# Designing an antibody against a Parafrankia excisionase-family protein

The target is a DNA binding domain-containing protein of the excisionase family from Parafrankia.

Target sequence: MPALASSAVASTSGGHTEPLLTLDEVCSELRITRSTFYDWRLKGLAPKCITLPSRKVRVERSELEAWKAALRDAE

Starting antibody Fv, with heavy and light chains each numbered sequentially: VH: QVQLQQSGPELVRPGVSVKISCKGSGYTFTYHTMHWVKQSHAESLEWIGVIAAGRDFINYNQKFKDKATMTVDISSSTAYLELARLTSEDSAIYYCARFLINVYALDYWGQGTLVTVSS VL: DIVMTQTPKFLLVSAGDKVTITCKASQSISDRLTWYQQKPGQSPKLLIYYASNRHTGVPDRFTGSGYGTDFTFTISTVQAEDLAVYFCQQGRSLPFTFGGGTKVEIK

Modelled complex:
Amino acid sequence: MPALASSAVASTSGGHTEPLLTLDEVCSELRITRSTFYDWRLKGLAPKCITLPSRKVRVERSELEAWKAALRDAE
Amino acid sequence: QVQLQQSGPELVRPGVSVKISCKGSGYTFTYHTMHWVKQSHAESLEWIGVIAAGRDFINYNQKFKDKATMTVDISSSTAYLELARLTSEDSAIYYCARFLINVYALDYWGQGTLVTVSS
Amino acid sequence: DIVMTQTPKFLLVSAGDKVTITCKASQSISDRLTWYQQKPGQSPKLLIYYASNRHTGVPDRFTGSGYGTDFTFTISTVQAEDLAVYFCQQGRSLPFTFGGGTKVEIK
């Protein structure tokens, strides 16, 4: 079972394990549609994604938070 | 404050390559996409492409696919545009510009780099 | 590629005149239309984003409107410092494309 535990632990800092976010979770949090998310992705504007072996797409919490931090760079 | 500082003017002969730099400061370089735009004359702007160093993303306008190569150096927060096999048609001002998703626009532009290809 | 047709190409006006510039997109771009101002010797400057929103610090005399394919940019009372070339740009799809520009000169 080290593969599951290692993957979860390797993605954390500060002692907490955070799950990888689904596209539905990201879109819900940002209050956007999947269509908007994919449109951003085609232009390099979406948070960095991870494609699982199952071909499902995930986003690390740290990447979503970095993406949100970029919004604060706005004038 | 945001700054995009481009390298100086280039006067080159046909057939040579040139590499233009664009150093970003005052913001987190990897959080935003960098775009390149060619201005051939006062009323002609053409989008060359986009590069997103922090997201491993690059997309070229098909028109410039065989002319332009975009790269980044994250450690120095510098984007580069290389133009190959220059002809007089490549004489232009080349801009780097940051895209800000909040306004969905190129919100800050470098000062431009004049490339002159002498015949 | 989405073609942006911008008219007119040139305007010679007096201070205080109303300036109207239009851009027509070859297909719907929804509200993904941006207006830039380029004064002589300078880089383009963002004026209006999402078709109608003024960027920070842009005076109230600059307005934009439109949705889909037909867009309008207006300077309600042109000032001497508004001498520039104005460009529209669609951001709906790559490659991004620009209108051909409108040179505004003041008598």

All structures here are models, so every effect on binding is a prediction rather than a measurement.

## Design 1: heavy N102G and Y104A

Problem: What happens when heavy N102G and Y104A shrink two side chains in CDR-H3?

Solution: The pair ranks far worse than the starting design, which stays. Heavy N102 originally hydrogen bonds to the backbone of target L71 and rests against A74. Heavy Y104 hydrogen bonds to target D39 and K43 and packs against K43 and L45. With both trimmed, the complex cannot be modeled reliably, and neither substitution can be blamed alone.

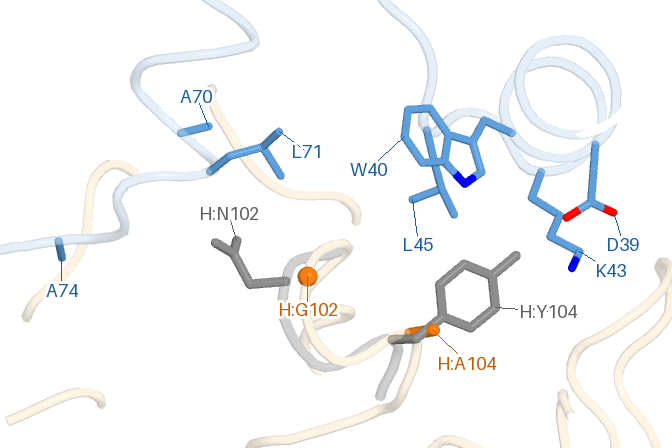
Heavy Y104A and N102G near target D39, K43, L45 and L71, with old side chains in gray, new ones in orange and target residues in blue. Here and below, any dashes link polar atoms that lie close in one sampled model; only those that persist from model to model count as bonds in the text.

## Design 2: heavy L100I and light R92E

Problem: How does heavy L100I fare alongside light R92E, a charge reversal in CDR-L3?

Solution: Predicted affinity is higher, making this the best design so far. Light R92 forms a salt bridge with target D39 but also puts a positive charge beside target K43. Glutamate gives up the bridge, removes the repulsion and keeps the backbone hydrogen bond to K43. In CDR-H3, heavy I100 only grazes target A74, where leucine packed. Charge relief is a plausible explanation, though the substitutions are not tested separately.

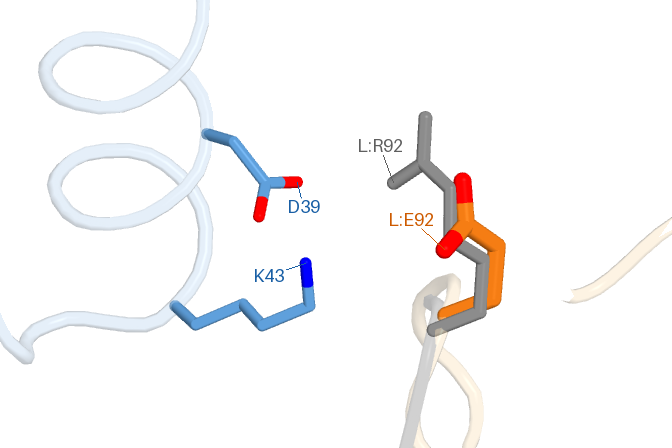
Light R92E beside target D39 and K43.

## Design 3: heavy A52L, G54I and F57L

Problem: How does CDR-H2 respond to heavy A52L, G54I and F57L?

Solution: This design ranks far worse and is dropped. The larger side chains at heavy 52 and 54 still only brush target G44 and K48. Heavy F57 covers target L42, K43 and G44, where a helix ends, whereas leucine reaches only G44. Heavy R55 also loses its hydrogen bond to the target A46 backbone. These losses may outweigh the hydrogen bonds gained elsewhere, to target D73 and K43.

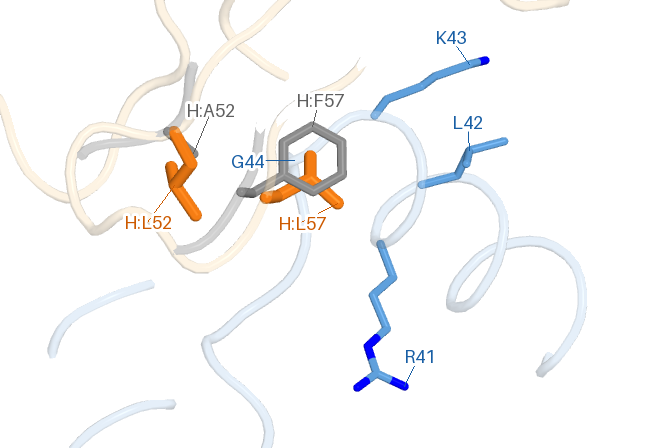
Heavy F57L and A52L near target L42, K43 and G44.

## Design 4: heavy N102A

Problem: What does heavy N102A do on its own?

Solution: It ranks better and joins the best design so far. The asparagine's hydrogen bond to the target L71 backbone gives way to alanine packing against that residue. In CDR-H1, heavy H32 gains a hydrogen bond and packing with target D73, while heavy Y31 trades target E63 and W67 for A69. A small nonpolar side chain may let the loops settle more comfortably along this helix.

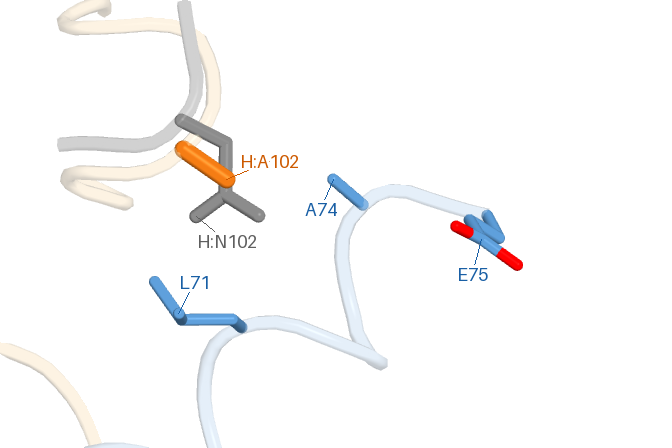
Heavy N102A beside target L71, A74 and E75.

## Design 5: heavy R55Y

Problem: What follows when heavy R55Y puts an aromatic ring in CDR-H2?

Solution: Predicted affinity is much lower, so arginine stays. Heavy R55 hydrogen bonds to the backbone of target G44 and A46, in an exposed loop. Tyrosine keeps the G44 bond and packs against G44 and K48, but misses A46. Arginine's long, flexible side chain, tipped with hydrogen bond donors, probably suits this backbone better than a rigid ring.

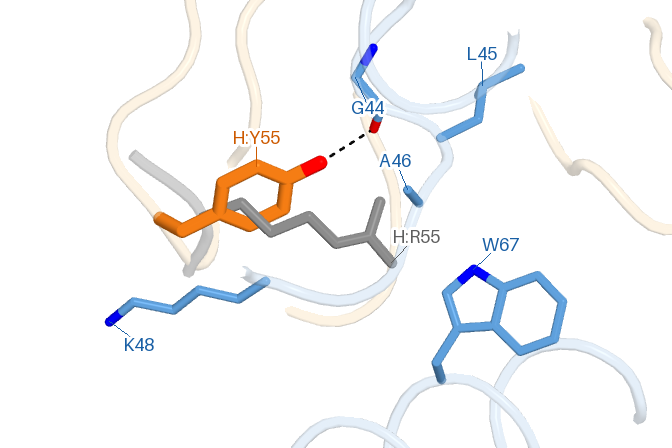
Heavy R55Y near target G44, A46 and K48.

## Design 6: heavy A102L

Problem: How does heavy A102L, a larger nonpolar side chain, compare with alanine?

Solution: It ranks worse and is not kept. Alanine packs against target L71, while leucine lies against A74 and E75 instead. Heavy H32 stops packing on target D73, although heavy Y104 gains a hydrogen bond to D39. With these neighbors, the extra bulk seems to shift the fit unfavorably.

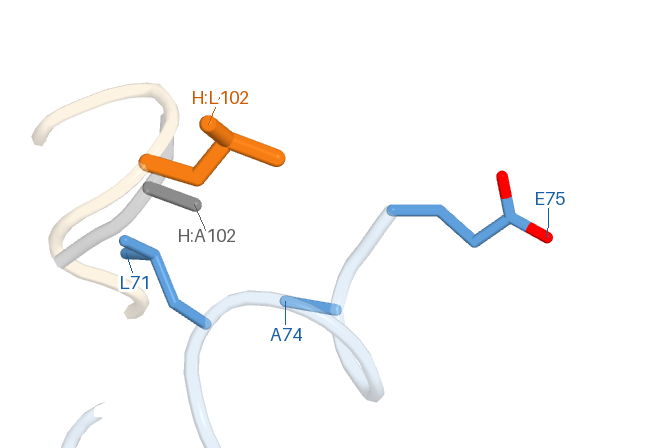
Heavy A102L beside target L71, A74 and E75.

## Design 7: heavy R55H

Problem: What is the effect of heavy R55H, which introduces a small polar ring?

Solution: Predicted affinity is lower, and arginine remains. Histidine packs against target K48 but makes neither backbone hydrogen bond to G44 or A46, perhaps because it is too short. The contacts do not explain why it costs less than tyrosine.

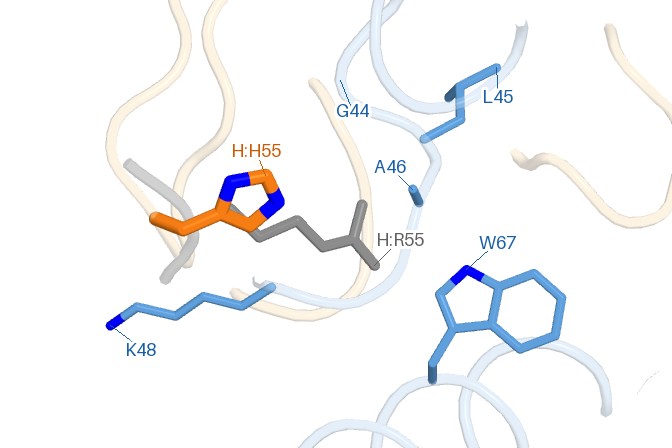
Heavy R55H near target G44, A46 and K48.

## Design 8: heavy R55F, I100Y and Y104K

Problem: How do heavy R55F, I100Y and Y104K behave together?

Solution: The combination ranks far worse and is discarded. Previously, heavy R55 bonded to the target's loop backbone, I100 packed against target D73 and A74, and Y104 engaged target K43 and L45. The variant has no dependable pose to inspect. Phenylalanine's side chain cannot donate arginine's hydrogen bonds, and lysine could repel K43, but these explanations remain inferences.

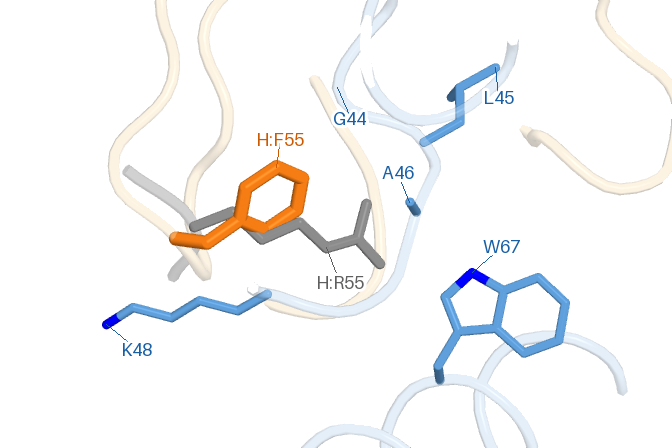
Heavy R55F near target G44, A46 and K48, with the variant superimposed on the earlier design's pose.

## Design 9: heavy Y27E and I101F

Problem: What comes of pairing heavy Y27E in CDR-H1 with heavy I101F in CDR-H3?

Solution: Predicted affinity falls sharply, and neither is retained. Heavy I101 sits against a hydrophobic patch of target W40, L45 and W67. Phenylalanine keeps those contacts and adds L71. Heavy Y27 lightly touches target D73, while glutamate makes no consistent contact, and heavy H32 loses its hold on D73. The new acid may be unwelcome near D73, or the larger ring may displace the loops.

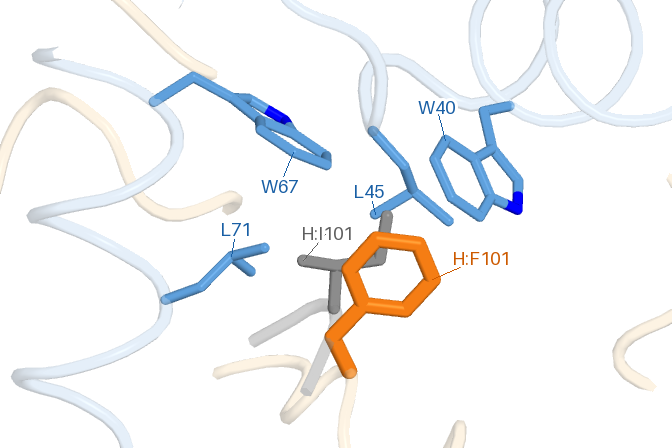
Heavy I101F against target W40, L45, W67 and L71.

## Design 10: heavy Y104L, light G91S and light S93L

Problem: What happens around target K43 with heavy Y104L plus light G91S and S93L?

Solution: This design ranks far worse, leaving the best design so far unchanged. Light G91 and S93 make only glancing contact with target K43, whereas heavy Y104 hydrogen bonds to it and packs against L45. The variant yields no trustworthy pose. Losing the aromatic ring is a plausible cause, though the light substitutions could contribute.

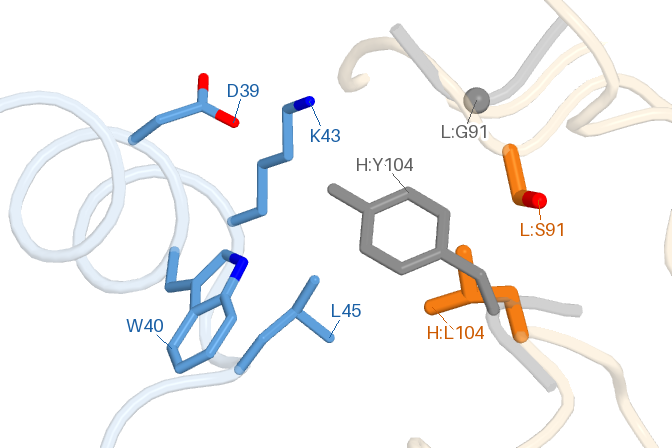
Heavy Y104L and light G91S near target D39, K43 and L45.

## Design 11: heavy F57W, heavy Y104N and light L94I

Problem: How does the antibody fare with heavy F57W, heavy Y104N and light L94I?

Solution: Predicted affinity is far lower, and the trio is set aside. All three original residues contact target K43, with heavy F57 also covering L42 and G44. The new complex is too uncertain to assign contacts. Asparagine can hydrogen bond but lacks tyrosine's reach and broad face, which may matter, although the other substitutions cloud the comparison.

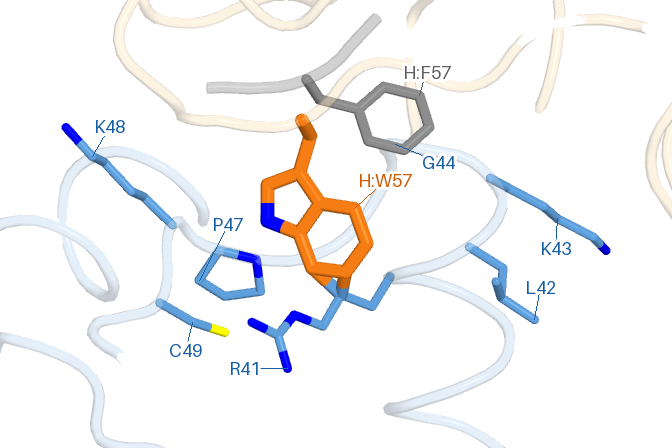
Heavy F57W near target L42, K43 and G44.

## Design 12: heavy T28S, heavy V103L and light L94Y

Problem: What do heavy T28S, heavy V103L and light L94Y do across three loops?

Solution: Together they rank better and give the best design so far. Heavy T28 has no stable target contact, but serine hydrogen bonds to target D73 through both backbone and side chain. Heavy L103 packs against target A74, which valine only skims. Light Y94 keeps leucine's packing on target K43 and adds a hydrogen bond to its backbone.

Heavy Y27 also packs on target D73, and heavy Y31 regains E63 and W67 while leaving A69. Each substitution could help, so the credit is shared.

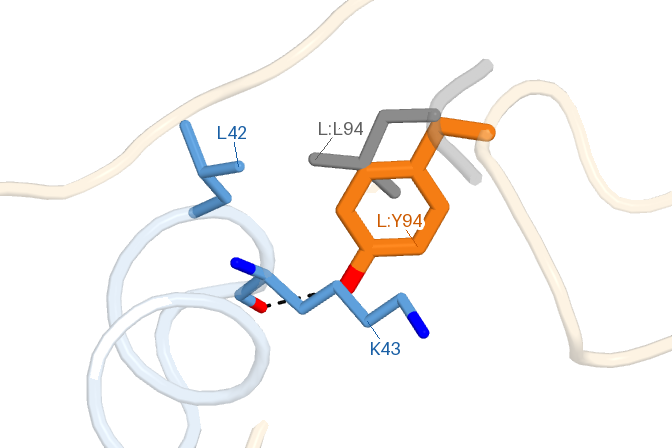
Light L94Y beside target L42 and K43.

## Design 13: heavy Y104F and light R32K

Problem: What is the effect of heavy Y104F, which removes a hydroxyl, together with light R32K in CDR-L1?

Solution: The ranking is about the same, and neither is adopted. Phenylalanine loses the hydrogen bond to target K43 but packs against K43 and L45. Light K32 gains a salt bridge with target D39 while remaining, like arginine, a positive charge near K43. The ring at heavy 104 may matter more than its hydroxyl, unless the lysine is compensating.

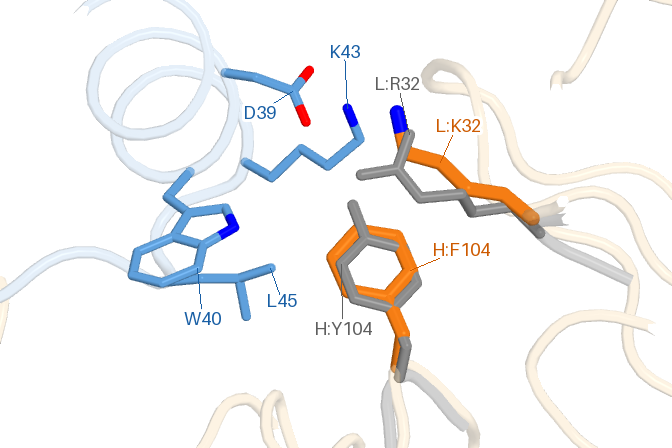
Heavy Y104F and light R32K near target D39, K43 and L45.

## Design 14: light R32K

Problem: What does light R32K contribute alone?

Solution: Predicted affinity is essentially unchanged, so arginine stays. Both residues place a positive charge near target K43, and here lysine forms no bridge to D39. Heavy R55 gains a salt bridge with target E63, as in the previous design, without evident benefit. This supports the inference that heavy Y104F is itself roughly neutral.

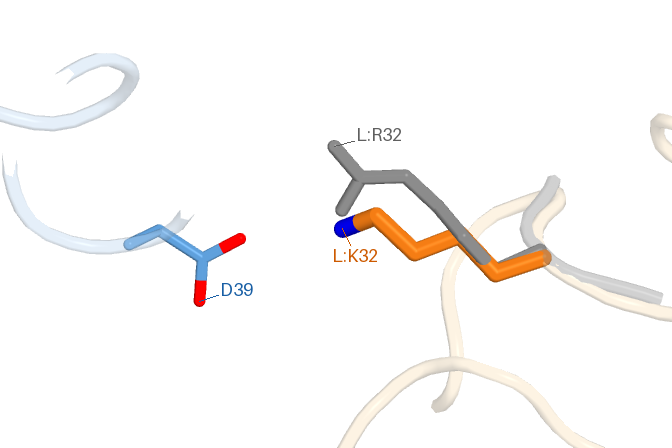
Light R32K near target D39.

## Design 15: heavy I100Y

Problem: How does heavy I100Y perform by itself?

Solution: It ranks worse, and isoleucine is retained. Isoleucine packs against target D73 and A74. Tyrosine packs against L71 and D73 and hydrogen bonds to the backbone of L71, R72 and D73. However, heavy H32 loses its packing on D73, and heavy L103 loses A74. The ring appears to gain contacts at its neighbors' expense.

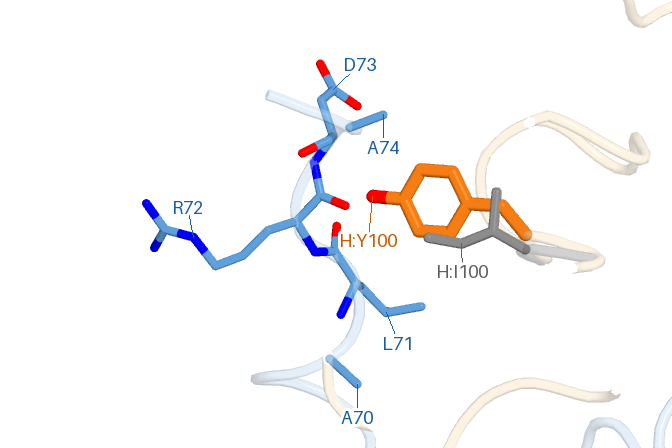
Heavy I100Y beside target L71, R72, D73 and A74.

## Design 16: heavy I101L and A102L

Problem: What happens when heavy I101L and A102L place leucines side by side?

Solution: The pair ranks about level with the best design so far and is not carried forward. Heavy L101 preserves the packing on target W40, L45 and W67. Heavy L102 packs against target L71 and A74, which alanine now only grazes. Meanwhile, heavy L103 loses A74 and heavy Y104 loses L45, so gains and losses may cancel. Since A102L ranked worse earlier, its effect seems to depend on the surrounding residues.

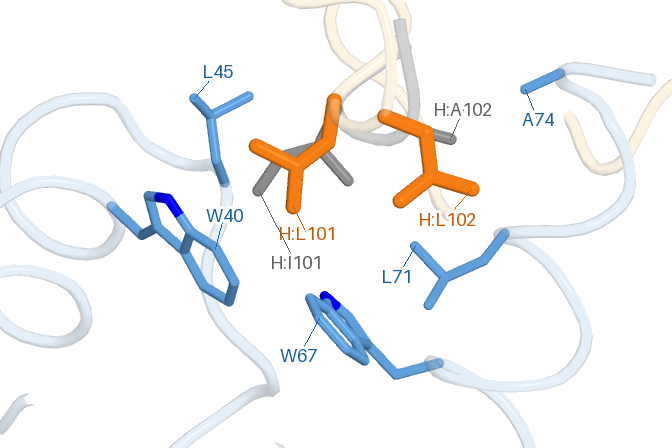
Heavy I101L and A102L near target W40, L45, W67, L71 and A74.

## The final design

Design 12 is the overall best, with heavy T28S, L100I, N102A and V103L, plus light R92E and L94Y. It ranks far better than the start, and its interface is predicted with confidence.

Final sequence: VH: QVQLQQSGPELVRPGVSVKISCKGSGYSFTYHTMHWVKQSHAESLEWIGVIAAGRDFINYNQKFKDKATMTVDISSSTAYLELARLTSEDSAIYYCARFIIALYALDYWGQGTLVTVSS VL: DIVMTQTPKFLLVSAGDKVTITCKASQSISDRLTWYQQKPGQSPKLLIYYASNRHTGVPDRFTGSGYGTDFTFTISTVQAEDLAVYFCQQGESYPFTFGGGTKVEIK

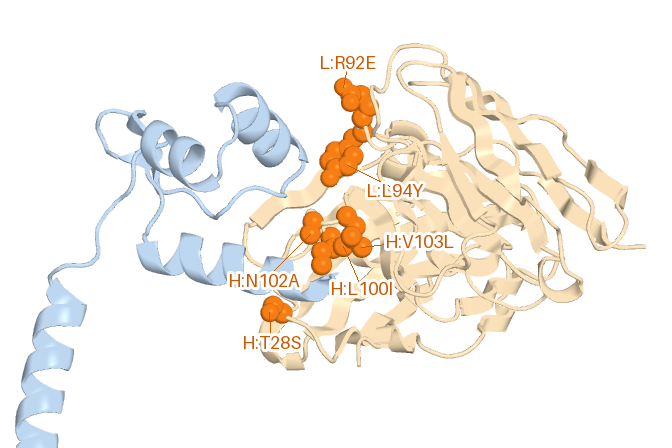
The final complex, with the target in pale blue, the antibody in pale orange and side chains that differ from the start as orange spheres.

## What this target wants from a binder

Around target K43 and the adjoining loop, the predictions favor aromatic side chains at heavy 57, heavy 104 and light 94. Tyrosine or phenylalanine suits heavy 104, while every combination removing that ring ranks far worse. Arginine is preferred at heavy 55, where it bonds to the target A46 backbone. Glutamate at light 92, introduced in a favorable pair, avoids an extra positive charge near K43.

The patch of target W40, L45 and W67 accepts isoleucine or leucine at heavy 101, with heavy F99 also covering L45. Along the helix from target E63 to A74, the favored design uses heavy Y31 for packing and heavy S28, H32 and R98 for hydrogen bonds to D73. Aliphatic side chains at heavy 100 and 103 meet target A74, with alanine sufficient at heavy 102.

The predictions argue against rings at heavy 55, tyrosine at heavy 100 and, less firmly, leucine at heavy 102. They also disfavor the combinations that enlarge heavy 52 and 54 or pair heavy E27 with F101. Added bulk deserves caution whenever its new contacts displace those its neighbors already make.